Designing a minibinder for an SCP2 domain-containing protein

The target is an SCP2 domain-containing protein from Deinococcus.

Target sequence: MAESHLGWAAGVSPLPFQNGEELEDLLTRVFQKAADPGPVQGRLALTFAIHAPDAWLRVDGRDGHAASLSRGQSARDASSDLTFAMSGETAHAFWRGELNPVAAITAGKLKLSGPLLRALALAPGLAKVQAAYRAETGGE

Starting binder sequence: SEEERRQRELRYLRKKAINFIDQFVDYLAARGGEEAARLAIIVKRESRAQQEAVKNVDELDRALDRLAAGIYKLFTQ

Here is the predicted structure of the unmutated complex.
């Protein structure tokens, strides 16, 4: 049940998802809306492995032509070039643009598996994903 | 050419790696005192020199991973 959409104004944003399915639905819409070309241009597959709640989203750009999205068990089981692991609360703050990636990594809130340099090459697209996330979560 | 493309990619990624390390060091050093601030200056200079000396993207990637791990250890122990 999403009880938090009623104009929360005090600088506290309740999470827009209560479970992994809702989070996977949200993230699917976000990555579709963002249309970030980075994974395709880099021929990279990315997995976002989220806990609390458990959720998986995979963005596969390996063929270099179009990114494909997968979620749930199939995303969890597929190998990727980069895996970003974090809690649902961290994911929310990160994609809202409220959490600095360097700070998240340093504090252990975001765990990156795979070559750091390739993850840095995706940085130009992060703003597109964050904008899409803000649009999908109400902007407020 | 393919070589020109590889060199443009190396230059681009080197800039990103240097910027990441600079931010990483500054973030870690902010939790320390004057000693950490002085160390941060030295570490950033040395890290840049290492990143500028690599010849290809594979070497840059390995250097970046080693620098990040070493820097984390240096400032948190």
């Amino acid at each position: 049940m999403a009880e938090s959409h009623l104009g929360w104004a005090a600088g506290v944003s309740p999470l827009p998802f209560q479970n992994g399915e809702e989070l996977e639905d949200l993230l699917t819409r976000v990555f579709q809306k963002a249309a970030d070309p980075g994974p395709v241009q880099g021929r990279l597959a990315l997995t976002f492995a989220i806990h609390a709640p458990d959720a998986w989203l995979r963005v596969d750009g390996r063929d270099g032509h179009a990114a494909s999205l997968s979620r749930g068990q199939s995303a969890r089981d597929a190998s990727s070039d980069l895996t970003f692991a974090m809690s649902g609360e961290t994911a929310h703050a990160f994609w809202r643009g409220e959490l600095n990636p360097v700070a998240a990594i340093t504090a252990g809130k975001l765990k990156l598996s795979g070559p750091l340099l390739r993850a840095l090459a995706l940085a130009p697209g992060l703003a597109k994903v964050q904008a899409a996330y803000r649009a999908e979560t109400g902007g407020e | 050419s393919e070589e020109e493309r590889r060199q443009r990619e190396l230059r681009y990624l080197r800039k990103k790696a240097i910027n990441f390390i600079d931010q990483f060091v500054d973030y870690l050093a902010a939790r320390g005192g004057e000693e950490a601030a002085r160390l941060a200056i030295i570490v950033k200079r040395e890290s840049r020199a290492q990143q500028e000396a690599v010849k290809n993207v594979d070497e840059l990637d390995r250097a970046l991973d080693r620098l990040a791990a070493g820097i984390y250890k240096l400032f948190t122990q």

All structures and binding outcomes here come from computation, and none is measured.

Q: Binder Leu28 grazes target Thr106, while binder Asp61 rests against target Leu117 and hydrogen-bonds to its backbone. Is the Leu28→Gln + Asp61→Phe variant predicted to be the better binder?

A: No, predicted far worse, so the starting design stays. No reliable complex emerges. Phenylalanine's side chain cannot make that hydrogen bond, which may matter, but either edit could be responsible.

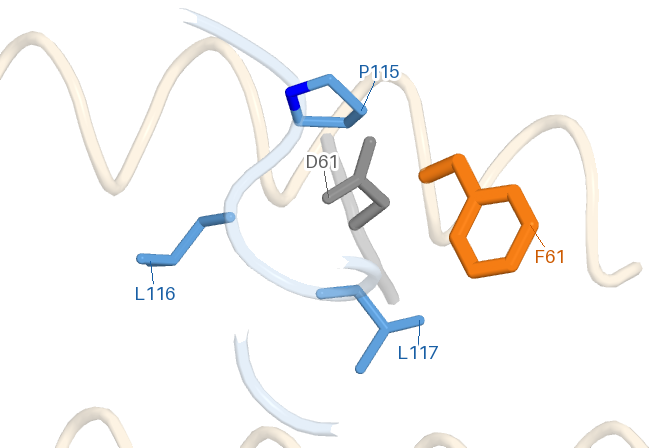
Asp61→Phe beside target Pro115, Leu116 and Leu117, with the old side chain gray, the new one orange and target residues blue. Throughout, dashed lines are the polar contacts of just the one model drawn; the text follows the consensus of the predictions, so the two can differ.

Q: Binder Lys16 brushes target Leu120, and binder Asp61 bonds to target Leu117. Does Lys16→Arg + Asp61→Glu improve predicted binding?

A: No, predicted binding is far worse, and the edits are dropped. The binder's placement becomes uncertain. Both charges are preserved, so side-chain size or shape may be the problem.

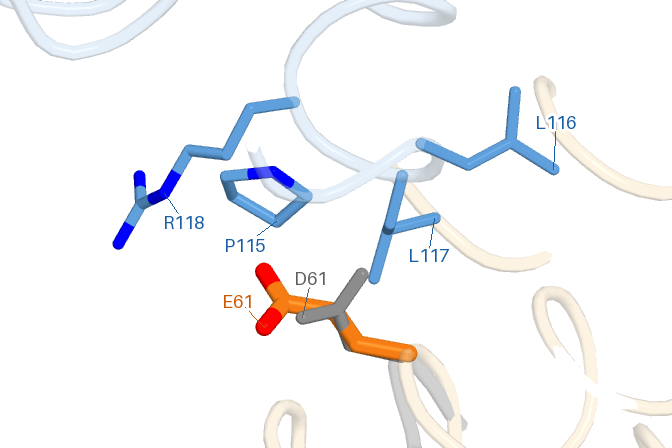
Asp61→Glu beside target Pro115, Leu116, Leu117 and Arg118.

Q: Binder Ala17 lightly touches target Leu117 and Leu120; binder Leu64 nestles against target Leu116 and Leu117. What does Ala17→Val + Leu64→Tyr do to the modelled complex?

A: It greatly weakens it, and the starting design stays. No clear docking emerges; the added bulk may crowd the target's leucines.

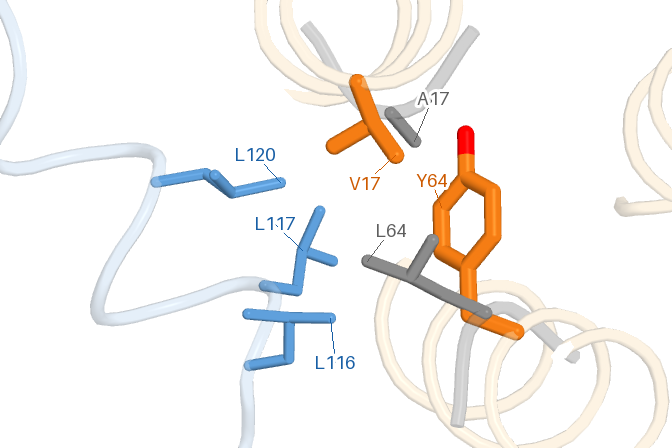
Ala17→Val + Leu64→Tyr laid onto the earlier pose, beside target Leu116, Leu117 and Leu120.

Q: Binder Phe24 lies against target Val102 and Thr106; binder Val57 skims target Leu117. Gain, loss or no change from Phe24→Leu + Val57→Arg?

A: A large predicted loss, so neither edit is kept. The binder finds no dependable position. Removing an aromatic ring or putting charge beside a leucine could each be costly.

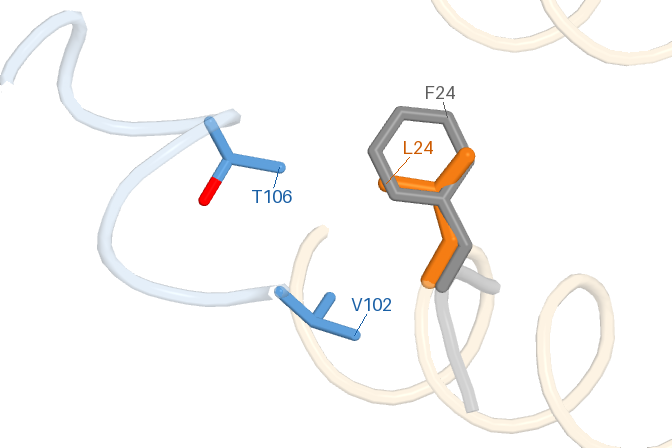
Phe24→Leu beside target Val102 and Thr106.

Q: Binder Leu28 and Val57 just reach target Thr106 and Leu117, respectively. What does Leu28→Asp + Val57→Phe do to predicted affinity?

A: It lowers it sharply, and the variant is set aside. The structure is too uncertain to show whether the new charge or the new bulk is responsible.

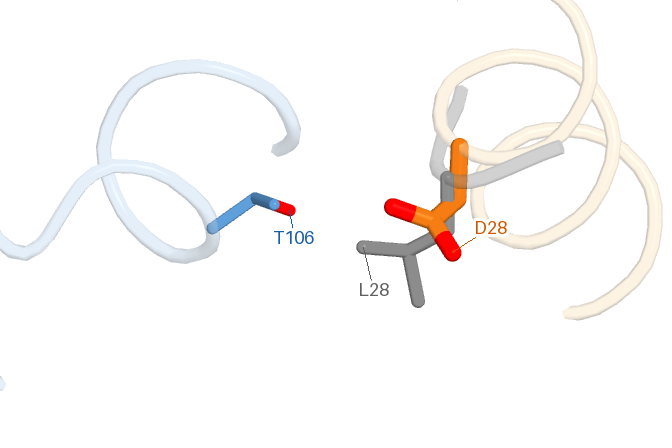
Leu28→Asp laid onto the earlier pose, beside target Thr106.

Q: Binder Asp61 bonds to the backbone of target Leu117; binder Asp65 grazes target Pro115 and Leu116. Would Asp61→Thr + Asp65→Asn make the binder better?

A: Probably not; it is predicted far worse and is dropped. No convincing arrangement appears. Both edits remove negative charge near the target's backbone, though threonine's branched shape could also matter.

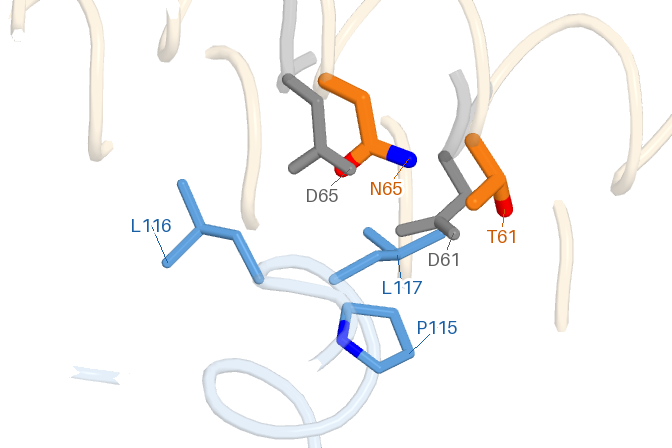
Asp61→Thr + Asp65→Asn beside target Pro115, Leu116 and Leu117.

Q: Binder Phe20 sits against target Val102, Leu116 and Leu120; binder Ala68 brushes that same Leu116. Is Phe20→Leu + Ala68→Leu predicted to bind better?

A: No, predicted far worse, and the starting design stays. The docking is unresolved. Leucine may be too small to replace the ring at 20, or too large at 68.

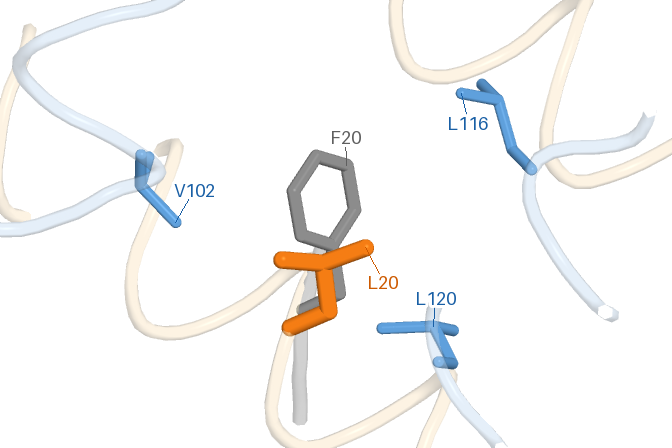
Phe20→Leu beside target Val102, Leu116 and Leu120.

Q: Binder Tyr27 leans on target Ala103 and Thr106; binder Ala68 skims target Leu116. Does Tyr27→Asn + Ala68→Val improve predicted binding?

A: Yes, predicted binding rises greatly, making this the best design so far. Binder Asn27 rests on target Thr106, binder Val68 still only skims target Leu116, and binder Arg31 gains a hydrogen bond to the Thr106 backbone. A smaller residue at 27 may help the first helix settle, but the two edits' effects cannot be separated.

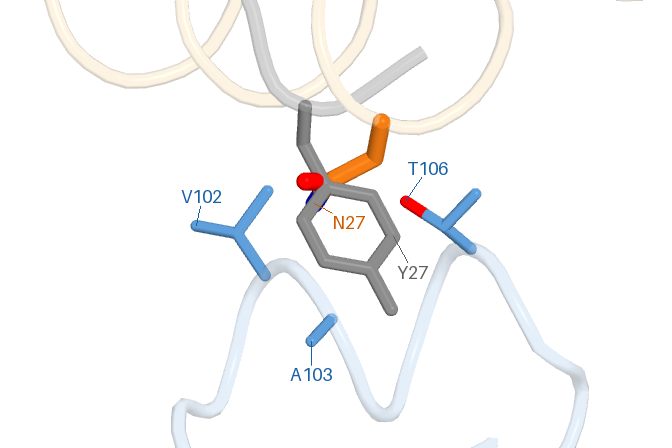
Tyr27→Asn beside target Val102, Ala103 and Thr106.

Q: Binder Phe24 now rests on target Thr106; Glu46, in the binder's second helix, has no lasting target contact. What does Phe24→Tyr + Glu46→Lys do to the modelled complex?

A: It strengthens it, and both edits carry forward. Binder Tyr24 keeps the same contact and binder Lys46 gains none, so the contacts do not explain the improvement.

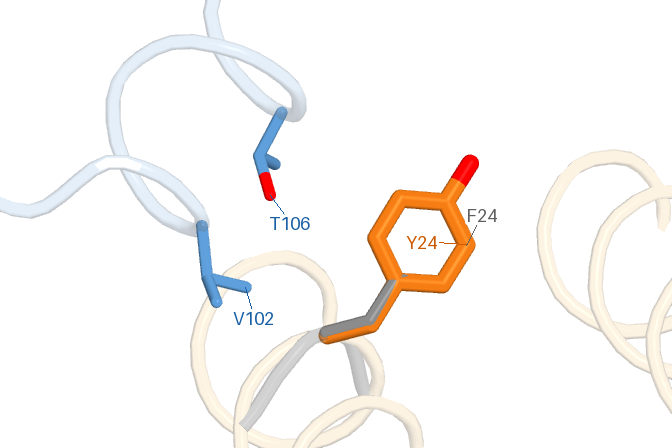
Phe24→Tyr beside target Val102 and Thr106.

Q: Binder Ala17 grazes target Leu117 and Leu120; binder Arg31 bonds to the backbone of target Thr106. Gain, loss or no change from Ala17→Val + Arg31→Glu?

A: Essentially no predicted change, so the best design so far stays. Binder Val17 keeps the light contacts, while binder Glu31 lets go of the target. The hydrogen bond from 31 therefore seems dispensable, unless valine offsets its loss.

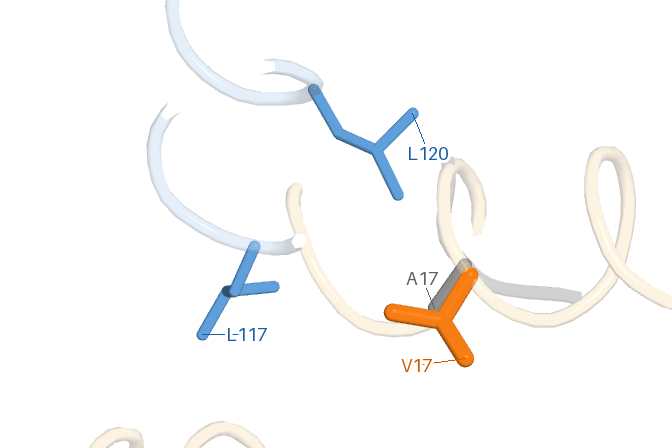
Ala17→Val beside target Leu117 and Leu120.

Q: Binder Leu13 presses against target Leu117 and Ala121, and binder Leu64 against target Leu116 and Leu117. What does Leu13→Tyr + Leu64→Phe do to predicted affinity?

A: It lowers it greatly, and neither edit is kept. Both rings retain the old contacts, and binder Phe64 also reaches target Leu120. Together with the earlier tyrosine at 64, this suggests that rings fit poorly there.

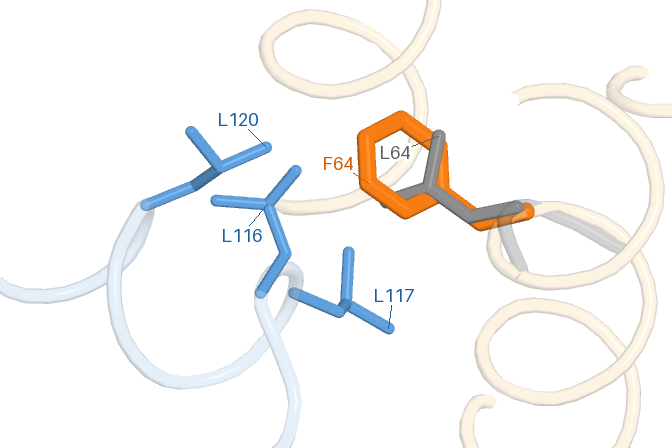
Leu64→Phe beside target Leu116, Leu117 and Leu120.

Q: Binder Asn19 makes no consistent target contact; binder Asp61 now lies against target Leu117 without its original hydrogen bond. Would Asn19→Asp + Asp61→Ser make the binder better?

A: Probably, yes; it is predicted better and becomes the best design so far. Binder Asp19 stays off the interface, binder Ser61 keeps the contact, and binder Asp65 gains a hydrogen bond to the backbone of target Leu116. The small serine may let the third helix settle, although the edit at 19 could contribute.

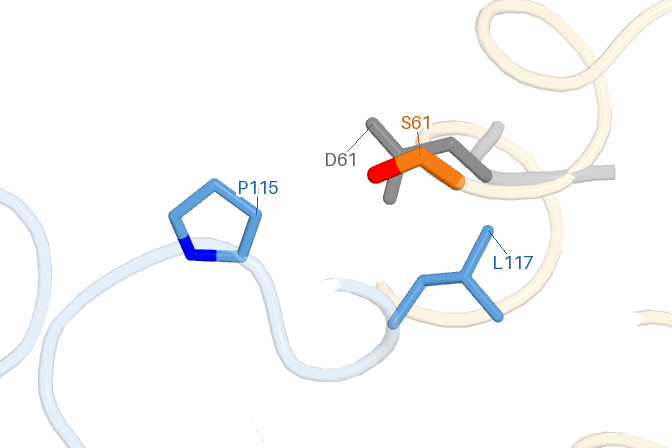
Asp61→Ser beside target Pro115 and Leu117.

Q: Binder Lys16 now lies along target Leu120; binder Val57 brushes target Leu117 and Arg118. Is Lys16→Met + Val57→Ala predicted to bind better?

A: No, predicted comparable, and it is not kept. Binder Met16 holds the same contact, while binder Ala57 brushes only target Leu117. Methionine plausibly substitutes for lysine's flexible hydrocarbon stem.

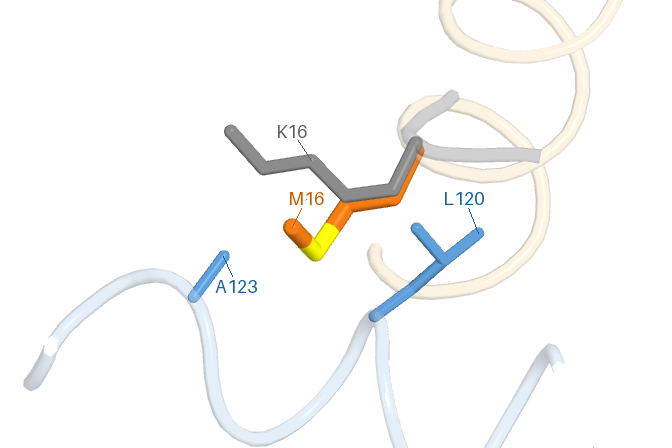
Lys16→Met beside target Leu120 and Ala123.

Q: Binder Leu13 meets target Leu117 and Ala121; binder Leu28 now sits against target Thr106. Does Leu13→Tyr + Leu28→Phe improve predicted binding?

A: No, predicted binding stays about the same, so both leucines remain. The rings preserve those contacts, suggesting room at both positions. This also points to Leu64→Phe as the likelier cause of the earlier loss with Leu13→Tyr, though the surrounding design differs.

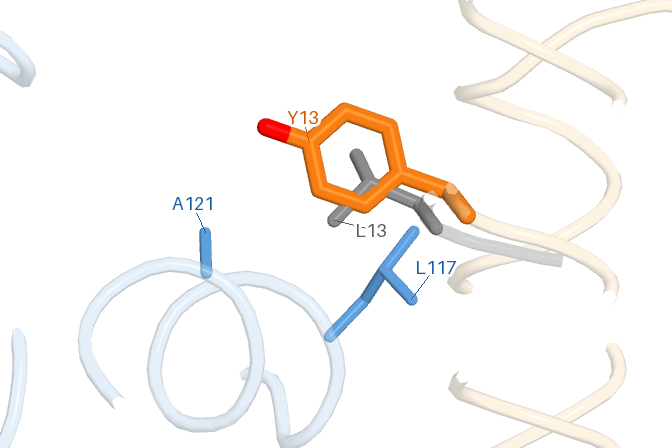
Leu13→Tyr beside target Leu117 and Ala121.

Q: Binder Phe20 now nestles among target Val102, Ile105, Leu116 and Leu120; binder Val68 grazes that Leu116. What does Phe20→Met + Val68→Asn do to the modelled complex?

A: It weakens it severely, and the edits are dropped. No trustworthy placement remains. Losing the ring at 20 is again a plausible cause, though a polar residue at 68 may also hurt.

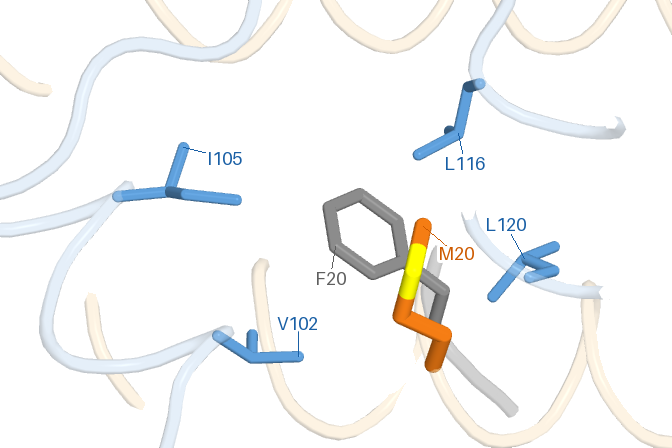
Phe20→Met beside target Val102, Ile105, Leu116 and Leu120.

Q: Binder Lys16 rests on target Leu120, and binder Leu60 on target Leu117. Gain, loss or no change from Lys16→Phe + Leu60→Tyr?

A: A predicted loss, so the best design so far stands. Binder Phe16 trades target Leu120 for Ala123 and Pro124, while binder Tyr60 stays on target Leu117. The shifted contact at 16 or the extra bulk at 60 may be responsible.

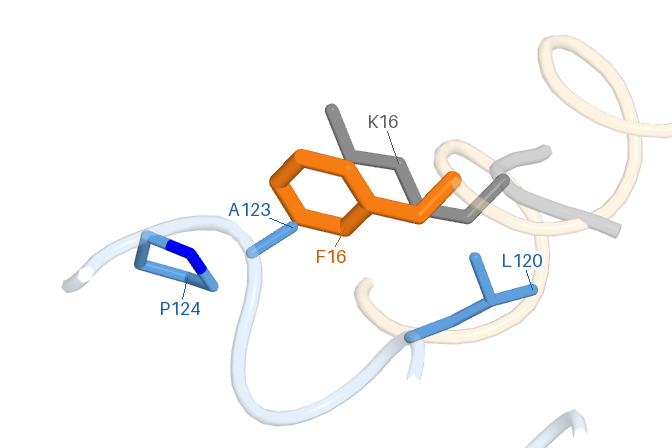
Lys16→Phe beside target Leu120, Ala123 and Pro124.

The best design overall carries Asn19→Asp + Phe24→Tyr + Tyr27→Asn + Glu46→Lys + Asp61→Ser + Ala68→Val. It is predicted to bind far better than the start, with a confidently modelled interface.

Final binder sequence: SEEERRQRELRYLRKKAIDFIDQYVDNLAARGGEEAARLAIIVKRKSRAQQEAVKNVDELSRALDRLVAGIYKLFTQ

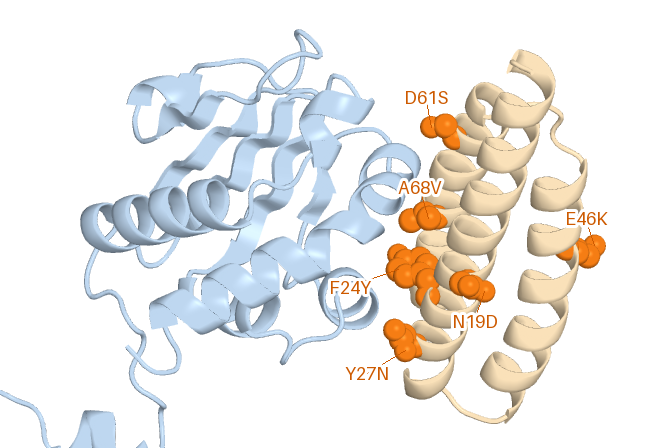
The final complex, with the target pale blue, the binder pale orange and side chains that differ from the start as orange spheres.

The predictions favor a binder that covers the target's hydrophobic patch with well-sized side chains. Binder Phe20 spans target Val102, Ile105, Leu116 and Leu120, while binder Leu13, Leu60 and Leu64 gather around target Leu117. A flexible lysine or methionine at binder position 16 suits target Leu120.

Around that patch, the favored design places binder Tyr24, Asn27 and Leu28 against target Thr106, with the asparagine hydrogen-bonding to it. It also has a small serine at binder position 61, and binder Asp65 bonds to the backbone of target Leu116.

The predictions argue against losing the ring at binder position 20, adding one at 64, or putting phenylalanine, glutamate or threonine at 61. Because every variant pairs two edits, each of these preferences remains an inference.